Q: A tyrosine on one strand of the target, a small secreted fungal protein, lies among other aromatic rings at the site facing a helical minibinder.

The target is: MRFSVTSAIAIIAGLTASGSAFVIDTFSGTNCDVVVQTGVNIWDNTCATWPEGFRSFKITVWGGSHQYAYFFAPDNCGSLPGAIGQGYVDSTTNNFRLGDCYHFNGASANAIASYAG

The starting binder is: QKDSARKSQNFIRVMREAHKLSRERREASEDPENYKPYTFEELFKIFKKKFPDISEEEIREFLEFFLRMQN

Structure prediction before any mutation:
């Protein structure tokens, strides 16, 4: 394969705009008491799924500007009655605080959708 | 399974664009705290054109959800 390096670099640089993940720890109890998984990157423009689910979580690293997340009881992000929580997961809003424990009043989340809005 | 993954991706595509457009209108307003938000009809017309691969039924479902969550 052969192409101009200068043109390719310019295109790649334009595509490296922010879209970073936010990071969570997930827990099977409602009070962040039994770890399911720690240090989980929730990537921009994704629907991440968990077969076992989680009942509580902490945000440990903020997402980028205007990063938003939806939490779903089912293991997909298309069943809208299954949405059980949502909010901005960036550092500029009051939706969440780093390291605080959040839960779904006993429900288990099995999917997270996230995007920069 | 496959239909569910497709719908999940479409949800993200529509919600991301709806949030972006709403933020842009608010930021373009001279009074962002009292801006006039998009109506359902405005968004529906924009999104039918922007996402011809997403059914009108799904676009309606997602935009109705978006507007409900903004209140």
């Amino acid at each position: 394969m052969r192409f101009s390096v200068t043109s390719a670099i310019a295109i790649i640089a334009g595509l490296t705009a922010s879209g970073s993940a936010f990071v969570i720890d997930t827990f099977s109890g409602t009070n962040c008491d039994v770890v399911v998984q720690t240090g989980v990157n929730i990537w921009d423009n994704t629907c991440a799924t968990w077969p076992e689910g989680f009942r509580s979580f902490k945000i440990t690293v903020w997402g980028g500007s205007h990063q938003y997340a939806y939490f779903f009881a089912p293991d997909n992000c298309g069943s809208l009655p299954g949405a059980i929580g949502q909010g901005y997961v960036d550092s500029t809003t009051n939706n969440f605080r780093l390291g605080d424990c959040y839960h779904f009043n006993g429900a288990s989340a099995n999917a997270i959708a996230s995007y920069a809005g | 399974q496959k239909d569910s993954a497709r719908k999940s991706q479409n949800f993200i595509r529509v919600m991301r664009e709806a949030h972006k457009l709403s933020r842009e209108r608010r930021e373009a307003s001279e009074d962002p705290e009292n801006y006039k938000p998009y109506t359902f009809e405005e968004l529906f017309k924009i999104f039918k054109k922007k996402f011809p691969d997403i059914s009108e039924e799904e676009i309606r479902e997602f935009l109705e959800f978006f507007l409900r969550m903004q209140n």

How do they meet?

A: The binder's first helix crosses that tyrosine, the target's Tyr115, while its third helix lies by the target's Leu80. All structures and binding changes here are computed predictions, not measurements. Edits are always to the binder, and each design is compared with the working design, the best so far.

Q: The first design changes Arg16 to Ser, Lys20 to Val and Arg23 to Trp. Arg16 contacts target Asn45 and Tyr115, Lys20 grazes target Gly117, and Arg23 touches target His66 and hydrogen-bonds to Gly117's backbone. Does it bind more or less avidly?

A: Much less avidly, by prediction. Ser16 keeps a hydrogen bond to Asn45 but leaves Tyr115, and Val20 barely reaches the target. Trp23 gains target Tyr88 but drops the backbone bond. The lost arginine contacts may outweigh that gain.

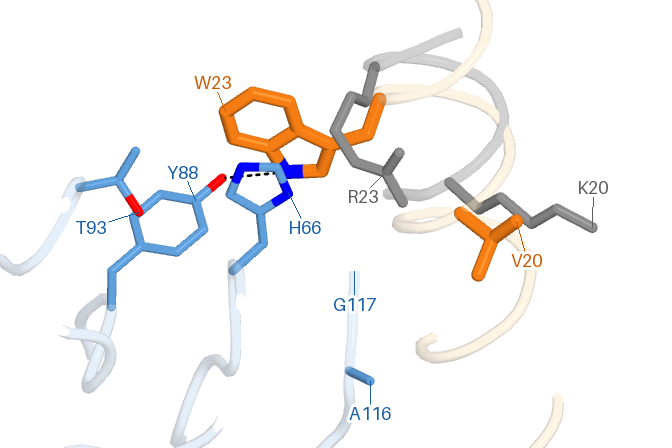
Arg23 to Trp and Lys20 to Val near target His66, Tyr88 and Gly117, with old side chains gray, new ones orange and target residues blue. Throughout, dashed lines are the polar contacts of just the one model drawn; the text follows the consensus of the predictions, so the two can differ.

Q: Should Phe11 to Leu, Met15 to Leu and Arg16 to Met be avoided? Phe11 rests on target Tyr70, Phe72 and Leu80, and Met15 on target Tyr70 and Tyr115.

A: Together, yes: predicted binding drops sharply, and the binder shifts. Leu15 keeps both tyrosines, but Leu11 loses both its aromatic partners and Met16 loses target Asn45. Those two losses are the likelier causes.

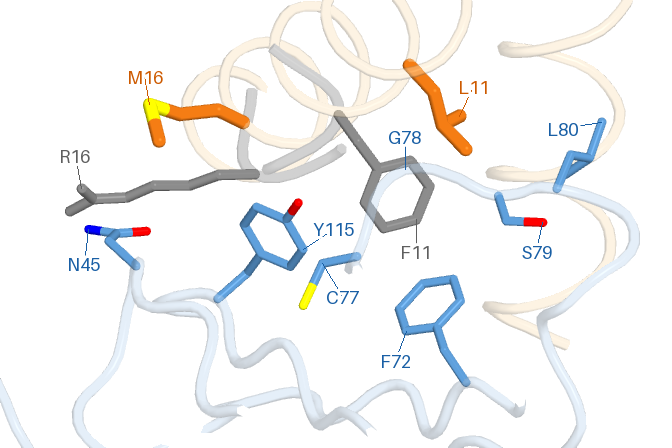
Phe11 to Leu and Arg16 to Met near target Asn45, Phe72, Leu80 and Tyr115.

Q: Asn10 has no steady contact, and Lys20 only brushes target Gly117. Do Asn10 to Gln and Lys20 to Arg improve binding?

A: No, modelled binding is on a par. Both stay on the margins, which probably explains the tolerance.

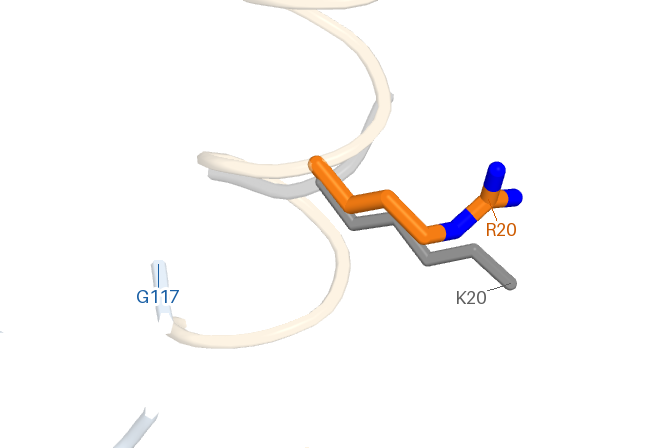
Lys20 to Arg beside target Gly117.

Q: Could Ser8 to Phe, Arg23 to Ser and Met69 to His give a tighter hold? Ser8 sits against target Cys47 and hydrogen-bonds to the backbone of target Cys77 and Gly78. Arg23 reaches target His66 and Gly117, and Met69 touches target Gln86.

A: No, the predicted hold is far looser, with no reliable placement of the binder. A phenyl ring may not fit where serine nestles, though any of the edits could contribute.

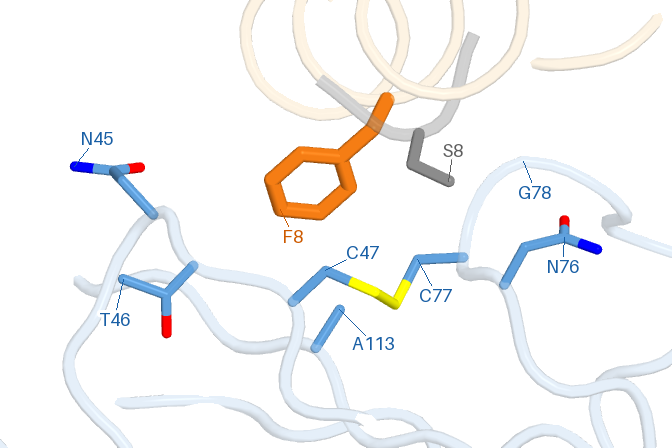
Ser8 to Phe near target Cys47, Cys77 and Gly78.

Q: Lys7 hydrogen-bonds to the backbone of target Gly78, and Arg16 to target Asn45. What do Lys7 to Leu and Arg16 to Trp do to affinity?

A: They reduce predicted affinity. The binder shifts, putting Leu7 on target Asn45, Thr46 and Cys47, and Trp16 by target Gly117. Binder Ser8 loses its backbone hydrogen bonds, and the new arrangement apparently fails to compensate.

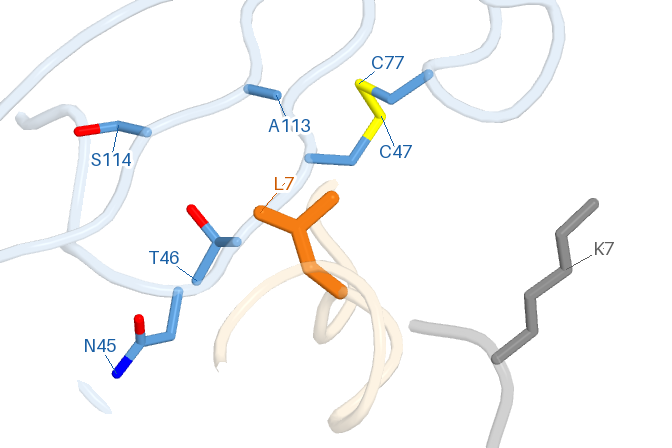
Lys7 to Leu near target Asn45, Thr46 and Cys47, with the old binder laid onto the new pose.

Q: Give a verdict on Ser8 to Asp with Ile12 to Val. Ser8 bonds to the target's loop backbone, while Ile12 spans target Asn45, Thr46, Cys47, Ala113 and Tyr115.

A: Far looser, as modelled. Val12 reaches only Asn45, and Asp8 keeps the bond to target Cys77 but not Gly78. Thinner packing and a charge in tight quarters are both plausible costs.

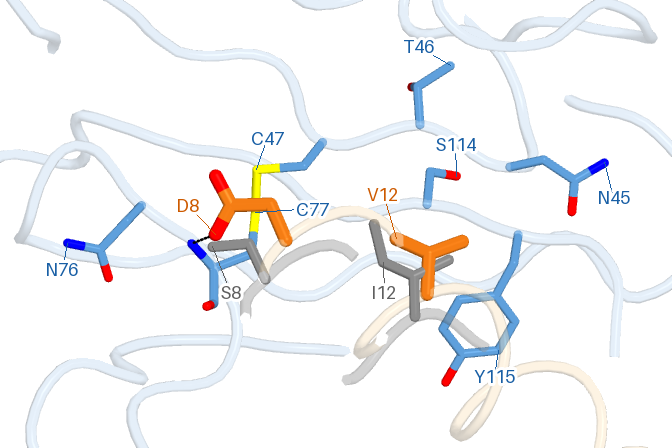
Ile12 to Val and Ser8 to Asp near target Asn45, Cys47, Cys77 and Tyr115.

Q: With Phe11 to Tyr and Arg16 to Thr, is binding more or less avid? Phe11 lies on target Tyr70, Phe72 and Leu80, and Arg16 bonds to target Asn45.

A: Much less avid, in the prediction. Tyr11 trades Tyr70 for target Cys77, Gly78 and Tyr115, and Thr16 touches Asn45 without a hydrogen bond. That missing bond, or a hydroxyl in a greasy pocket, may be responsible.

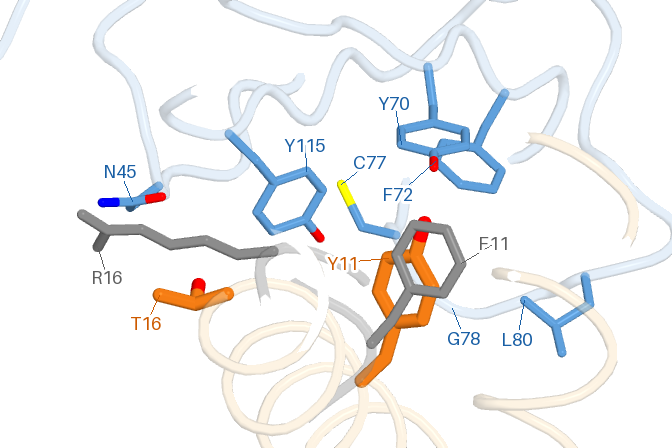
Phe11 to Tyr and Arg16 to Thr near target Asn45, Tyr70, Phe72 and Tyr115.

Q: Should Lys7 to Arg with Met15 to Leu be avoided? Lys7 bonds to target Gly78, and Met15 lies against target Tyr70 and Tyr115.

A: Not necessarily; the pair is predicted to be neutral, and is not kept. Both retain those contacts, so similar chemistry seems to suffice.

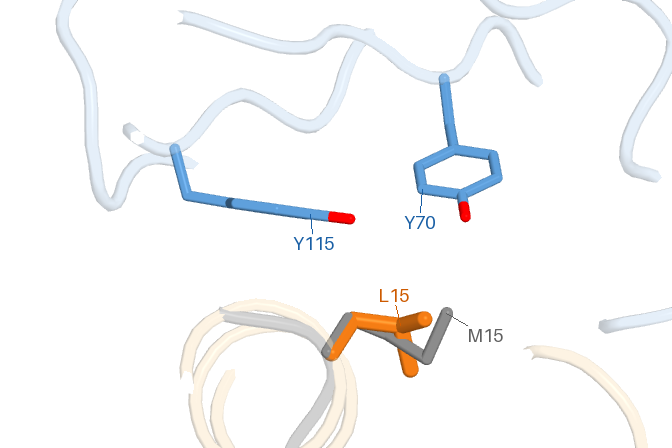
Met15 to Leu beside target Tyr70 and Tyr115.

Q: Do Ser4 to Gly, Ser8 to Glu and Arg16 to Gln improve binding? Ser4 touches target Asn76, Ser8 target Cys47, Cys77 and Gly78, and Arg16 target Asn45 and Tyr115.

A: No, computed binding declines steeply. Gly4 loses contact, Glu8 gives up Cys47 and Gly78, and Gln16 keeps both partners but is uncharged. Crowding at position 8 is one suspect, and glycine may also weaken the helix.

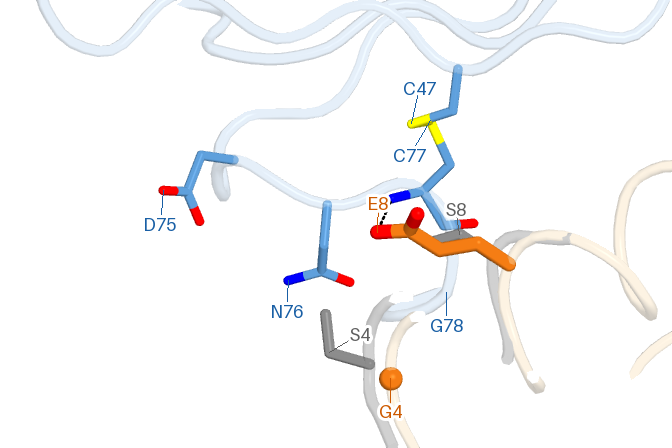
Ser8 to Glu and Ser4 to Gly near target Cys47, Asn76, Cys77 and Gly78.

Q: Met15 sits on target Tyr70 and Tyr115, and Glu61 on target Leu80. Could Met15 to Lys and Glu61 to Pro tighten the hold?

A: No, the expected hold is much looser, and the binder has no dependable position. Lysine would bring charge into an aromatic patch, and proline could disrupt the third helix.

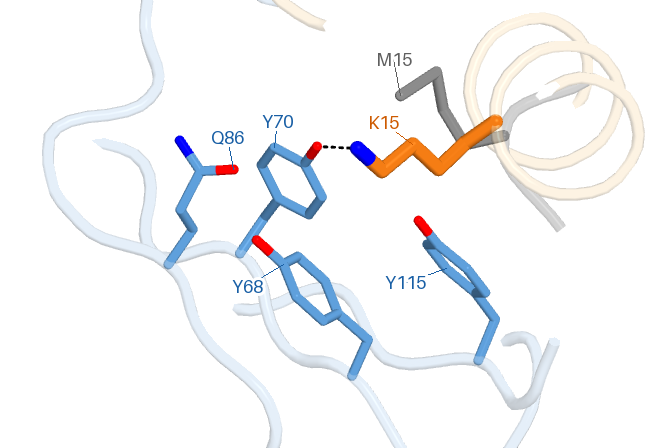
Met15 to Lys near target Tyr68, Tyr70 and Tyr115.

Q: What do Arg16 to Phe and Phe65 to Val do to affinity? Arg16 bonds to target Asn45, and Phe65 covers target Tyr70, Leu80 and Ala83.

A: They greatly reduce predicted affinity, leaving the complex uncertain. Phenylalanine cannot make arginine's hydrogen bond, and valine is probably too short to replace a ring.

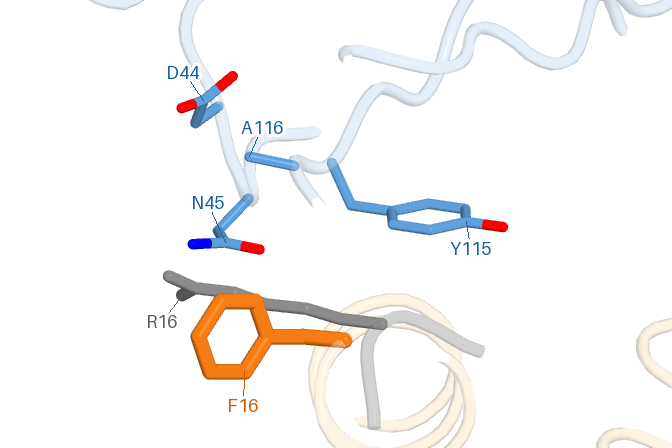
Arg16 to Phe near target Asn45 and Tyr115.

Q: Tighter, looser or the same for Met15 to Leu, Lys36 to Glu and Phe62 to His? Met15 touches target Tyr70 and Tyr115, Lys36 is in a loop without steady contact, and Phe62 touches target Leu80.

A: Tighter, by prediction, so this becomes the working design. Leu15 keeps both tyrosines, while Glu36 and His62 make no steady contact. Binder Phe11 gains target Gly78 and Ala113, and binder His19 bonds to target Tyr88, though binder Lys7 loses Gly78. A subtle reseating may help, but no single edit can be credited.

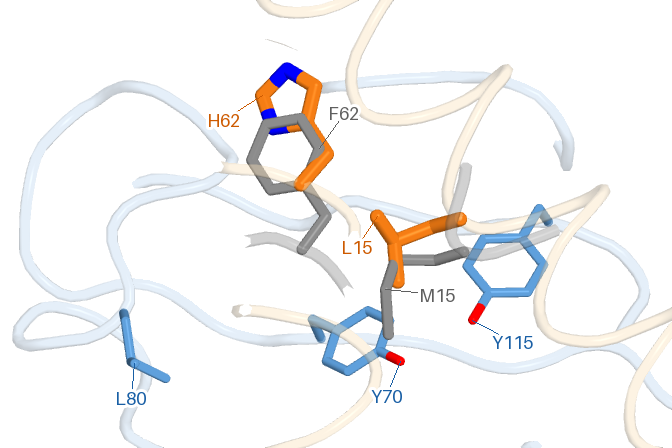
Met15 to Leu and Phe62 to His near target Tyr70, Leu80 and Tyr115.

Q: In that design, Asp3 has no steady contact, and binder Gln70 hydrogen-bonds to target Tyr68, Tyr70 and Gln86. Is binding more or less avid with Asp3 to Glu and Gln70 to His?

A: More avid, as modelled, and both edits are carried forward. Glu3 stays free, while His70 leans on Tyr68 and keeps only the bond to Tyr70. Binder Leu15 loses its contact with Tyr70. A ring may suit these tyrosines better than an amide, although that edit is not isolated.

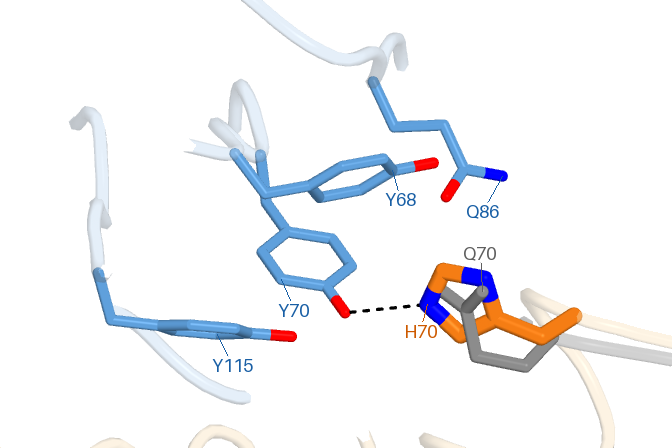
Gln70 to His near target Tyr68, Tyr70 and Gln86.

Q: Should Ser4 to Ala, Pro37 to Lys and Met69 to Arg be avoided? Ser4 and Pro37 have no steady contact here, while Met69 touches target Tyr70, Leu80, Ala83 and Gln86.

A: Not necessarily; predicted binding is about the same, and the working design stands. Ala4 touches target Asn76 and Lys37 stays free. Arg69 bonds to Gln86 and Ala83's backbone, perhaps offsetting its lost hydrophobic contacts.

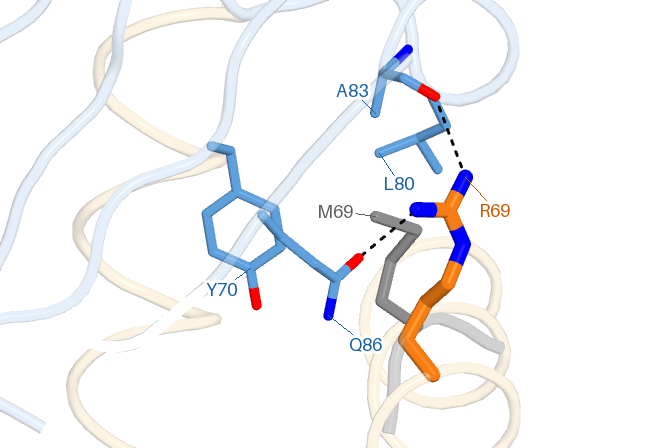
Met69 to Arg near target Tyr70, Leu80, Ala83 and Gln86.

Q: Do Ile12 to Phe, Leu15 to Glu and Arg68 to Phe improve binding? Ile12 touches target Asn45, Thr46 and Cys47, Leu15 target Tyr115, and binder Arg68 target Leu80.

A: No, predicted binding falls heavily. Phe12 adds target Ala113 and Tyr115, Glu15 bonds to target Tyr70, and Phe68 keeps Leu80. Yet binder Phe11 loses target Phe72. Burying glutamate's charge, or wedging in a larger ring, may cost more than the new contacts return.

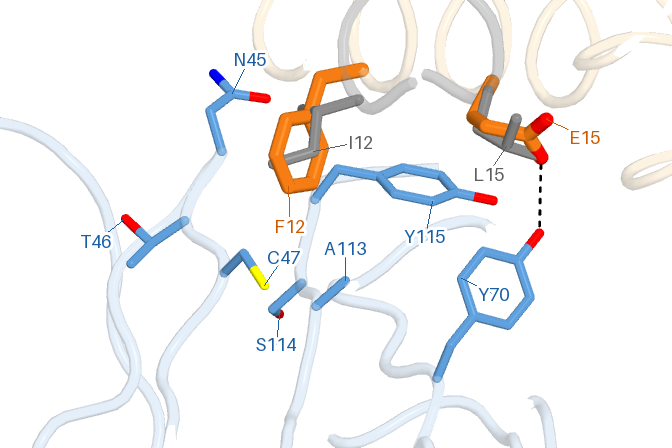
Ile12 to Phe and Leu15 to Glu near target Cys47, Tyr70 and Tyr115.

Q: Could Ser4 to Ala with Arg16 to Lys give a tighter hold? Ser4 is free, and Arg16 bonds to target Asn45 and lies on target Tyr115.

A: No, the modelled hold stays similar, and neither edit is kept. Ala4 is also free, and Lys16 preserves both contacts, suggesting that either long, positive side chain serves.

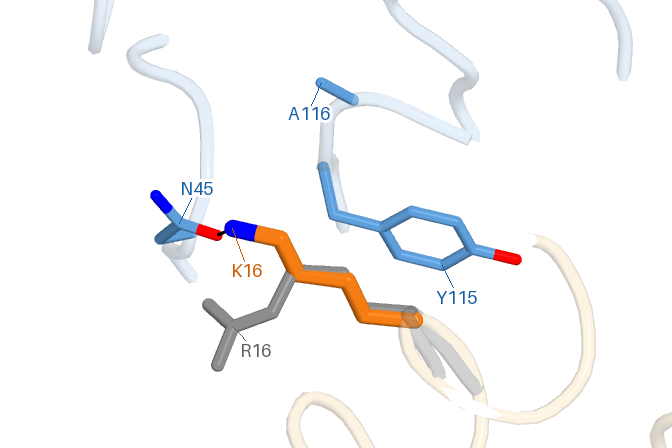
Arg16 to Lys near target Asn45 and Tyr115.

Q: What do Phe11 to Ile and Ile12 to Arg do to affinity? Phe11 touches target Phe72, Gly78 and Ala113, and Ile12 target Asn45, Thr46 and Cys47.

A: They cut predicted affinity severely, and no trustworthy complex emerges. Removing a ring and adding a charge side by side probably spoils the hydrophobic core of the interface.

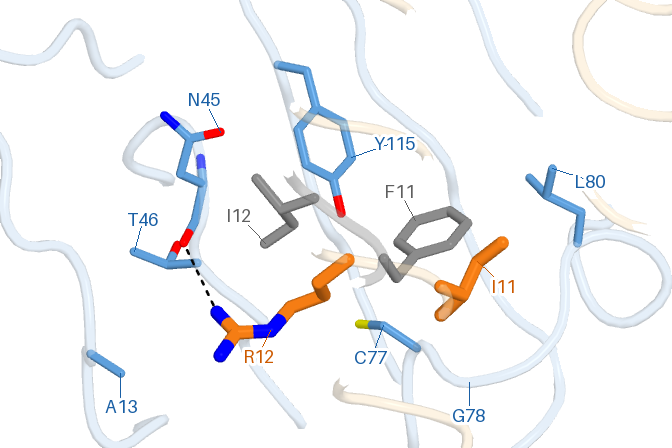
Phe11 to Ile and Ile12 to Arg near target Asn45, Thr46, Gly78 and Leu80.

Q: Which design is best overall?

A: The one carrying Asp3 to Glu, Met15 to Leu, Lys36 to Glu, Phe62 to His and Gln70 to His. It is predicted to bind better than the start, with a confidently modelled interface.

Its sequence is: QKESARKSQNFIRVLREAHKLSRERREASEDPENYEPYTFEELFKIFKKKFPDISEEEIREHLEFFLRMHN

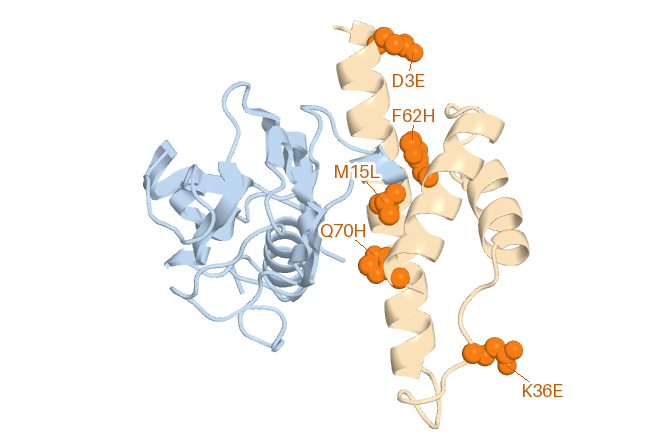
The final complex, with the target pale blue, the binder pale orange and side chains that differ from the start as orange spheres.

Q: What does this target want from a binder?

A: On the first helix, the predictions favor small Ser8 against target Cys47, Phe11 against target Phe72, and Ile12 across target Asn45 to Cys47. By target Tyr115, they favor leucine or methionine at 15 and arginine or lysine at 16, bonding to Asn45. Binder His19 and Arg23 add hydrogen bonds near the target's C-terminus, though His19 is never varied.

On the third helix, they favor Phe65 over target Tyr70 and Leu80, methionine or arginine at 69 by target Gln86, and His70 against target Tyr68.

They disfavor bulk or acid at 8, replacing Phe11 or Ile12, charge at 15, uncharged residues at 16, a small residue at 65 and proline within a helix. Because the edits come in groups, each of these preferences is an inference.